Student: The target is a bacterial DUF2087 domain-containing protein.

Target sequence: MPQLNLDDIPVAEQESILRAFFKEGPDGPLQSYPAQDKKKFVVLVQIAKMFELGTTYKALDVNLKIKSRFEDVATLRRDLIEFGLFERTPDGKEYRRLI

Starting minibinder: SPKVAPKELGPFAERVMETIPKTKAAMPKVLRKFDKYSPEQKEALRGLVGVMNLYEEGKADEEFGKQSKEEVKEAMRKFDEGKVVFLKLAKALQ

This is the structural model for those sequences.
Amino acid sequence: MPQLNLDDIPVAEQESILRAFFKEGPDGPLQSYPAQDKKKFVVLVQIAKMFELGTTYKALDVNLKIKSRFEDVATLRRDLIEFGLFERTPDGKEYRRLI
Amino acid sequence: SPKVAPKELGPFAERVMETIPKTKAAMPKVLRKFDKYSPEQKEALRGLVGVMNLYEEGKADEEFGKQSKEEVKEAMRKFDEGKVVFLKLAKALQ
Repeated sequence: MPQLNLDDIPVAEQESILRAFFKEGPDGPLQSYPAQDKKKFVVLVQIAKMFELGTTYKALDVNLKIKSRFEDVATLRRDLIEFGLFERTPDGKEYRRLI
Repeated sequence: SPKVAPKELGPFAERVMETIPKTKAAMPKVLRKFDKYSPEQKEALRGLVGVMNLYEEGKADEEFGKQSKEEVKEAMRKFDEGKVVFLKLAKALQ
């Protein structure tokens, strides 16, 4: 899975990606989900900010928070794990923000 | 013990699939305020969104197949109650 680091992406580029995908501002709805992994990572880091670092959430509460931003909850939830921003229990009932 | 789906599940699935598009526009706005709702409102919205997610992801048959008939009926009741709560909250935001 991708191992990406925000420090490897120029701040101006990060801001450009966020403007393109959060057209109502960084705390508003995600308009569409990028195809490129670098852009996905920047978007996912912004989404993860809804959650406290190191805090464990029940899966449904993760779904509710994501659904406030984007309709395809399953895609974002899966990618939060795959990009290393979250970990989950084997039964899939609990999620914890890592980054 | 046999896990037999309630006869109401077919009509219920139709209600869920009709509800999803009708709530789509307001759902993000309602859920953005989630942390400020009462515990009762939060639980109602969990019941609504939880069932919607199962159908949107194509996992409803698998999940309801794991449950007793009584548990499935309770999930259906909570969905219907959650829809009422959602509509009231959405109307308040207009």

Every structure here, and every gain or loss in binding, is computed rather than measured.

True or false: changing the binder by R46K/E57M weakens predicted binding.

Tutor: True, it is predicted to weaken. In binder helix 2, K46 lies against target L60 and L64 but lacks arginine's salt bridge to D61. M57 gives up glutamate's contact with target A74 and its bridge to R77. Either loss could matter, so the start remains the working design.

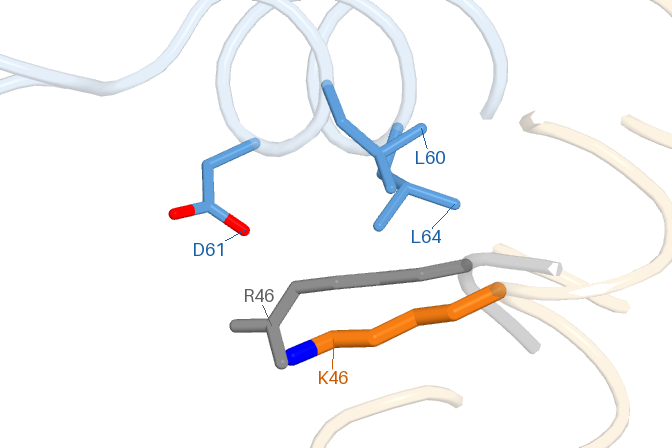
R46K beside target L60, D61 and L64, with the old side chain gray, the new one orange and target residues blue. Each close-up shows one of several predicted models, with close polar atoms joined by dashes; the text follows the consensus of the predictions, so the two can differ.

Student: Briefly: L45E and binding?

Tutor: It greatly impairs predicted binding. Binder L45, in helix 2, only grazes target L64, yet with glutamate no reliable complex emerges. A charge may be unwelcome near that hydrophobic surface, or may disturb the binder's own packing.

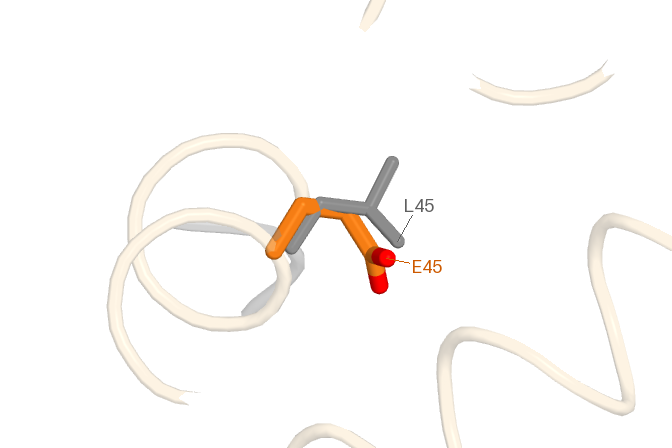
L45E, with no target residue near enough to draw.

Student: Say what R32K does to the interaction.

Tutor: It loosens the modelled interaction. R32, in binder helix 1, brushes target D27, P29 and S68. Lysine keeps the charge and loses only the faint P29 contact, which hardly explains the decline.

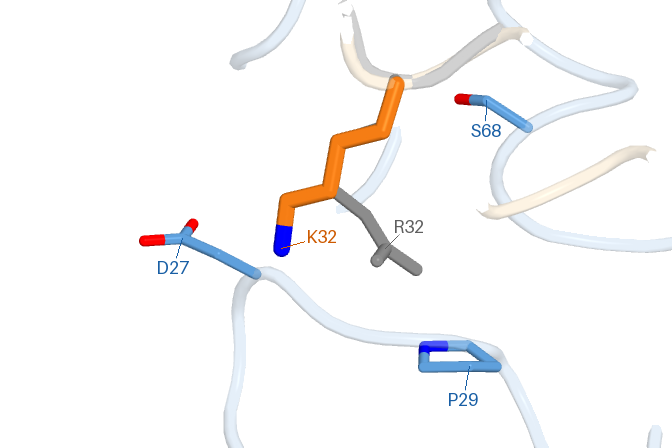
R32K with target D27, P29 and S68.

Student: How does K24A/L31N look for binding?

Tutor: Very poor; predicted binding deteriorates sharply. In binder helix 1, K24 forms a salt bridge with target E71, while L31 nestles against target L64, K67 and S68. The candidate has no dependable placement. Removing a charge or making a hydrophobic contact polar could each contribute.

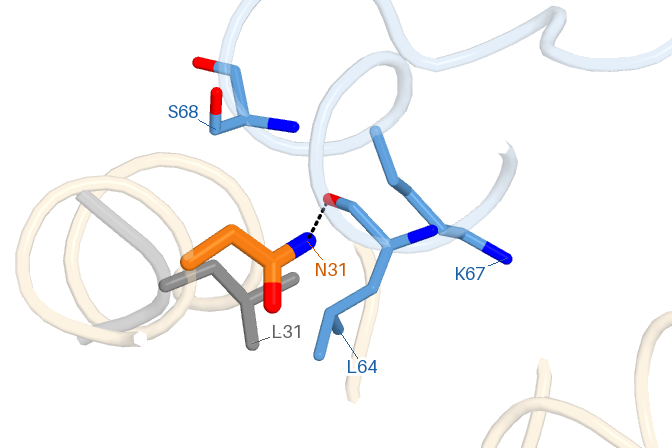
L31N with target L64, K67 and S68.

Student: Is E56Y predicted to strengthen or weaken binding?

Tutor: To weaken it greatly. E56, in binder helix 2, pairs with the positive charge of target K67. Tyrosine is neutral and bulky, so it cannot replace that salt bridge, which may be why the binding arrangement becomes uncertain.

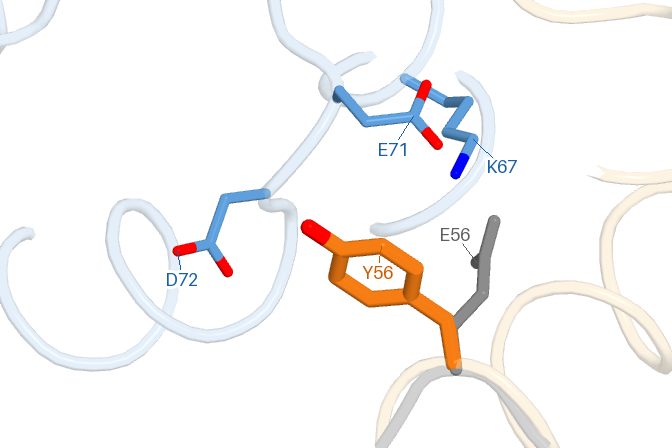
E56Y with target K67, E71 and D72.

Student: How does M27S/E57T stack up against the working design?

Tutor: Far behind in predicted binding. M27, in binder helix 1, rests against target K67, and binder E57 bridges to target R77. Both replacements are short and neutral, and probably cannot do those jobs, but the candidate's placement is too uncertain to tell.

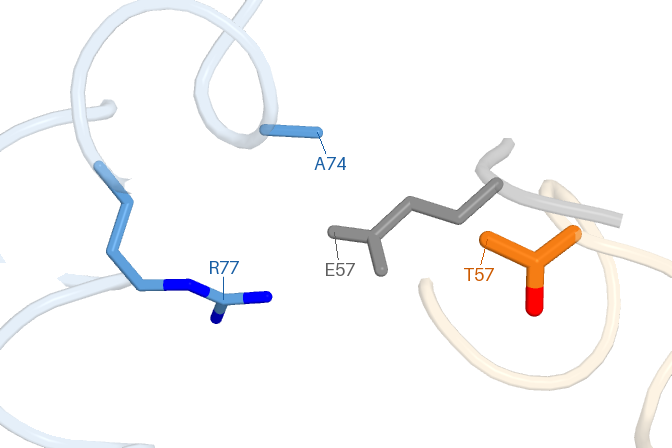
E57T with target A74 and R77.

Student: True or false: D35R/E57S makes a weaker binder.

Tutor: True, it is predicted to be much weaker. D35, in binder helix 1, forms a salt bridge with target K65. Arginine reverses that charge, while serine removes the partner of target R77. No trustworthy complex results, plausibly because this positive surface favors acids.

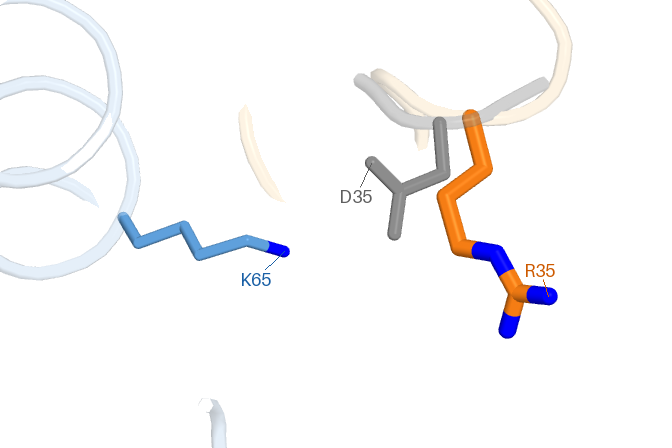
D35R laid onto the earlier design's pose, with target K65.

Student: In brief, R32Y and binding?

Tutor: It impairs predicted binding. Binder Y32 still skims target D27 and S68, but no longer P29. Elsewhere, binder E57 loses its hold on target A74 and R77, so the cost may be indirect.

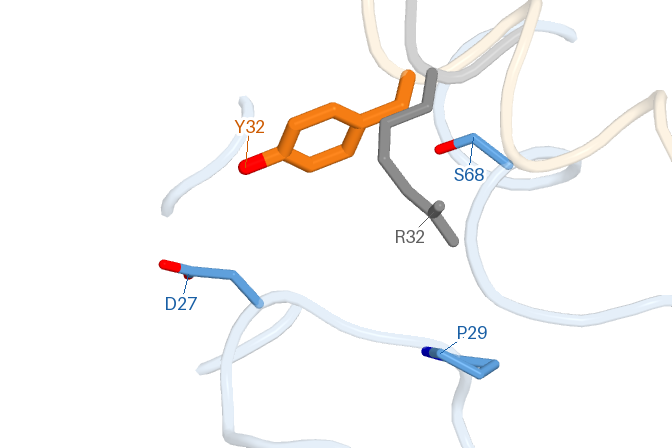
R32Y with target D27, P29 and S68.

Student: Say what K7A/N53L does to the interaction.

Tutor: It tightens the modelled interaction, and this candidate becomes the working design. In binder helix 2, N53 only brushes target L60, N63 and K67, whereas L53 settles against N63 and V73. Leucine's hydrocarbon plausibly suits that valine. Binder position 7, in helix 1, has no lasting target contact either way, so N53L is the likelier contributor, though neither change is tested alone.

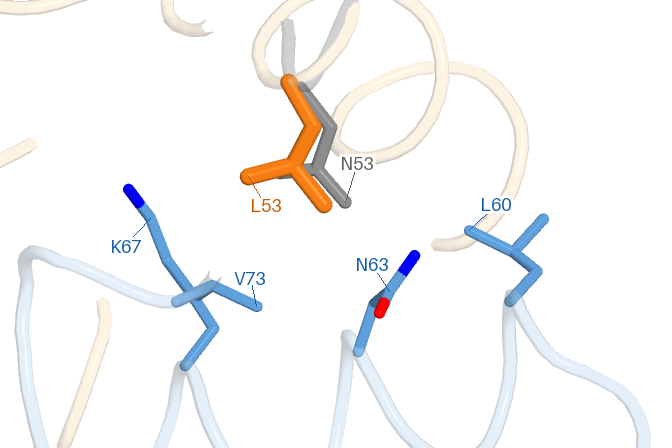
N53L with target L60, N63, K67 and V73.

Student: How does M27D/E57Y look?

Tutor: Very poor; computed binding falls steeply, and the binder has no clear placement. Aspartate might seem a good partner for target K67, but binder M27 probably offers packing along that lysine's hydrocarbon stem. Tyrosine also removes the charge facing target R77, so the blame cannot be divided.

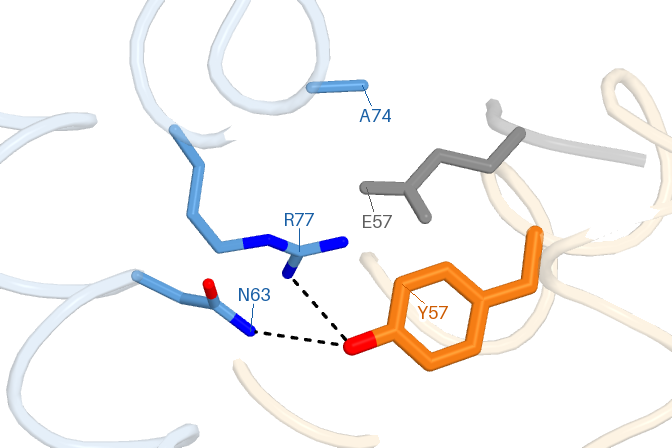
E57Y with target N63, A74 and R77.

Student: Is R46K alone predicted to strengthen or weaken binding?

Tutor: To strengthen it, and it joins the working design. Here both arginine and lysine lie against target L60 and L64 and bridge to D61, so the contacts don't explain the gain. The earlier candidate with R46K also carried E57M and lacked K7A/N53L: a losing pair need not condemn both its changes.

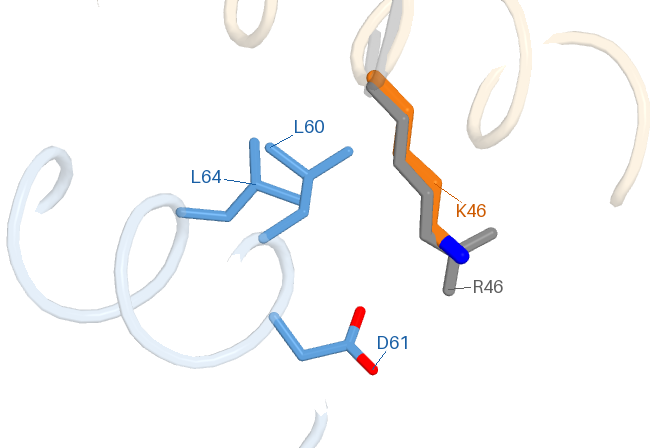
R46K with target L60, D61 and L64.

Student: How does K24F/L31V compare with the working design?

Tutor: Far behind it in predicted binding. Binder K24 now rests against target E71, and binder L31 still spans target L64, K67 and S68. Valine may be too short despite being hydrophobic, or phenylalanine may suit the acidic neighbor poorly. Without a reliable complex, both remain guesses.

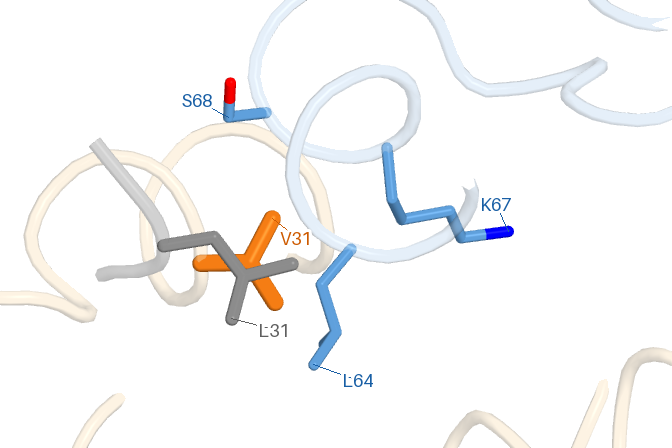
L31V with target L64, K67 and S68.

Student: True or false: E56M/E57M weakens binding.

Tutor: True, and the predicted loss is large. Binder M56 only grazes target K67 and E71, while M57 keeps the contact with target A74. Both salt bridges, to target K67 and R77, disappear. Like-charge pairings also vanish, binder E56 with target E71 and binder K59 with target R77, and binder R32 gains packing and a backbone hydrogen bond with target S68. These apparently cannot repay the lost bridges.

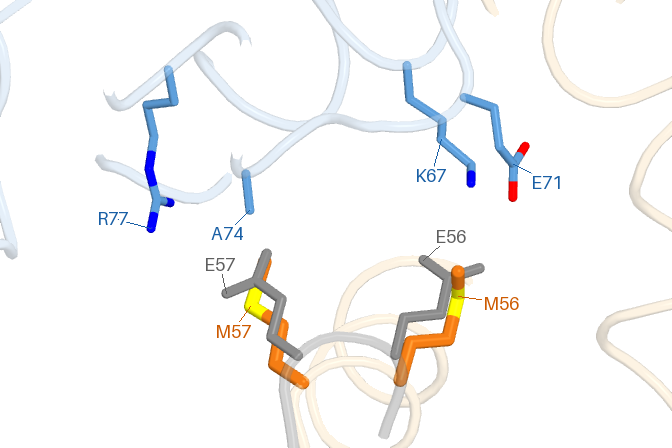
E56M/E57M with target K67, E71, A74 and R77.

Student: Briefly: R32W and binding?

Tutor: It impairs computed binding. Binder R32 lightly touches target D27, G28, P29 and S68, whereas tryptophan leans on D27 alone. Binder E56 also loses its closeness to the like charge of target E71. The contacts offer no clear reason for the drop.

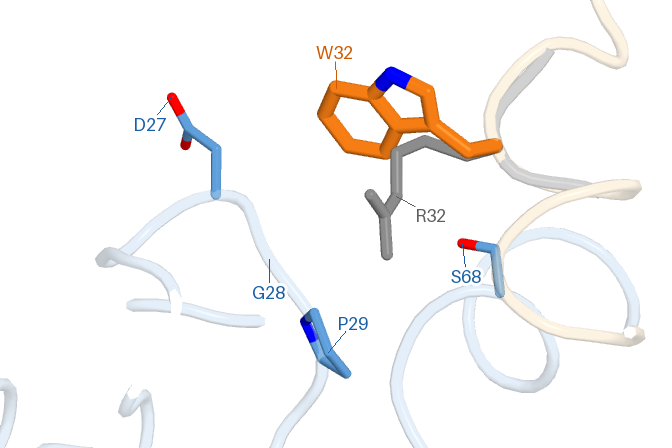
R32W with target D27, G28, P29 and S68.

Student: Say what P28R/E57T does to the interaction.

Tutor: It greatly loosens the modelled interaction. In binder helix 1, P28 sits against target S68, and arginine extends that contact to P29 and R69. But binder T57 loses target A74 and R77. That loss may outweigh the added packing, even with binder K59 no longer near target R77, though the new arginine could also hurt.

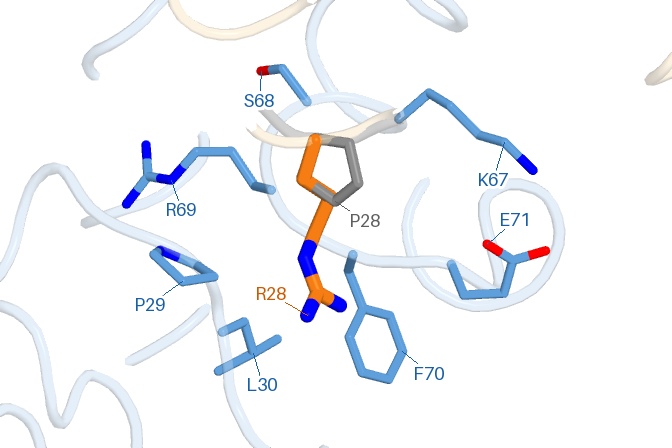
P28R with nearby target residues, including P29, S68 and R69.

Student: How does E18A/P28Q look for binding?

Tutor: Promising: predicted binding improves, and both changes enter the working design. Binder Q28 keeps the contact with target S68 and adds a hydrogen bond to the backbone of target R69, which proline's side chain cannot make. That may explain the gain, but E18A, also in helix 1, could contribute despite having no persistent target contact before or after.

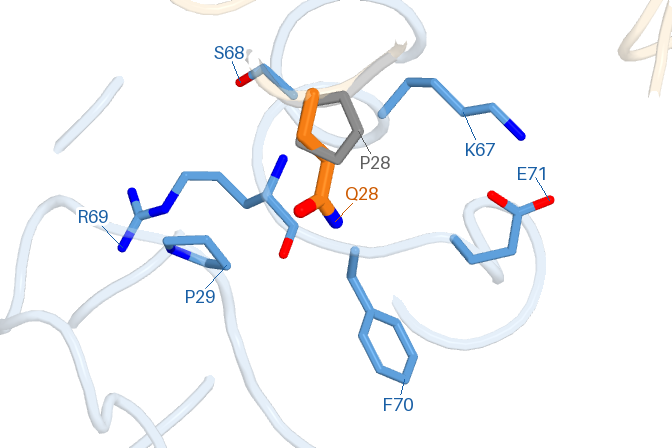
P28Q with nearby target residues, including S68 and R69.

Student: Is K46A/E56W predicted to strengthen or weaken binding?

Tutor: To weaken it greatly, leaving the binder's placement uncertain. Alanine lacks the reach and charge that binder K46 brings to target L60, L64 and D61, and tryptophan cannot form binder E56's salt bridge with target K67. Either loss could be responsible.

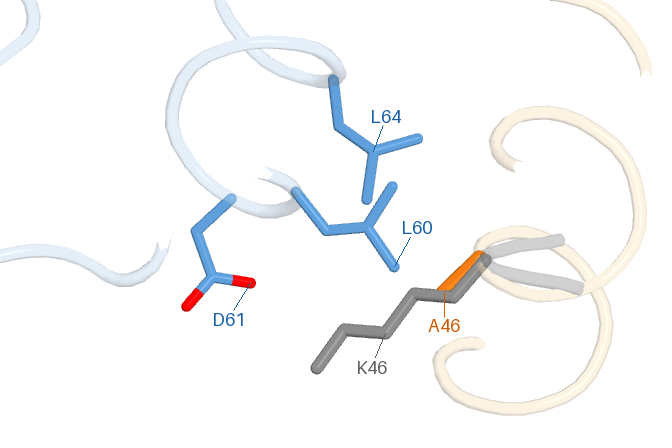
K46A with target L60, D61 and L64.

Student: Which design is best overall?

Tutor: The one carrying K7A/E18A/P28Q/R46K/N53L. It is predicted to bind far better than the start, with a confidently modelled interface.

Final sequence: SPKVAPAELGPFAERVMATIPKTKAAMQKVLRKFDKYSPEQKEALKGLVGVMLLYEEGKADEEFGKQSKEEVKEAMRKFDEGKVVFLKLAKALQ

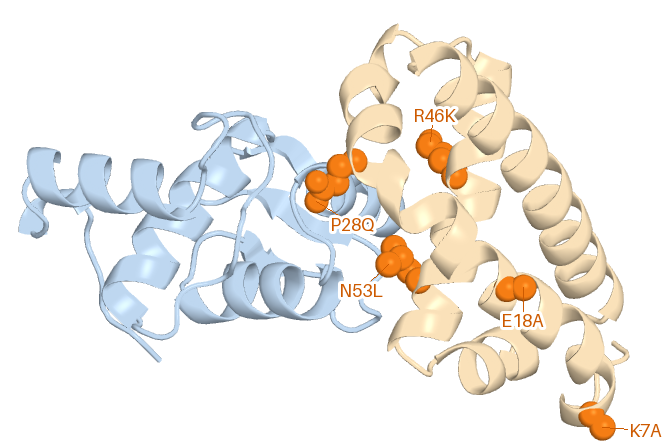
The final complex, with the target pale blue, the binder pale orange and side chains that differ from the start as orange spheres.

Student: What does this target want from a binder?

Tutor: The predictions favor hydrophobic packing surrounded by complementary charges. Binder L31, F34 and V49 gather on target L64, binder M27 lies against target K67, and binder L53 covers target N63 and V73. Around these, they favor lysine at binder position 46 for target D61, glutamates at 56 and 57 for target K67 and R77, and glutamine at 28 to reach the target backbone at R69.

They disfavor replacing those binder glutamates with neutral residues, putting an acid at 45, or exchanging R32 for lysine, tyrosine or tryptophan. Shorter or more polar side chains at 27 and 31, and a reversed charge at 35, also look risky. Those last warnings, like the evidence for positions 28, 53 and 57, rest on paired changes, so each residue's share remains an inference.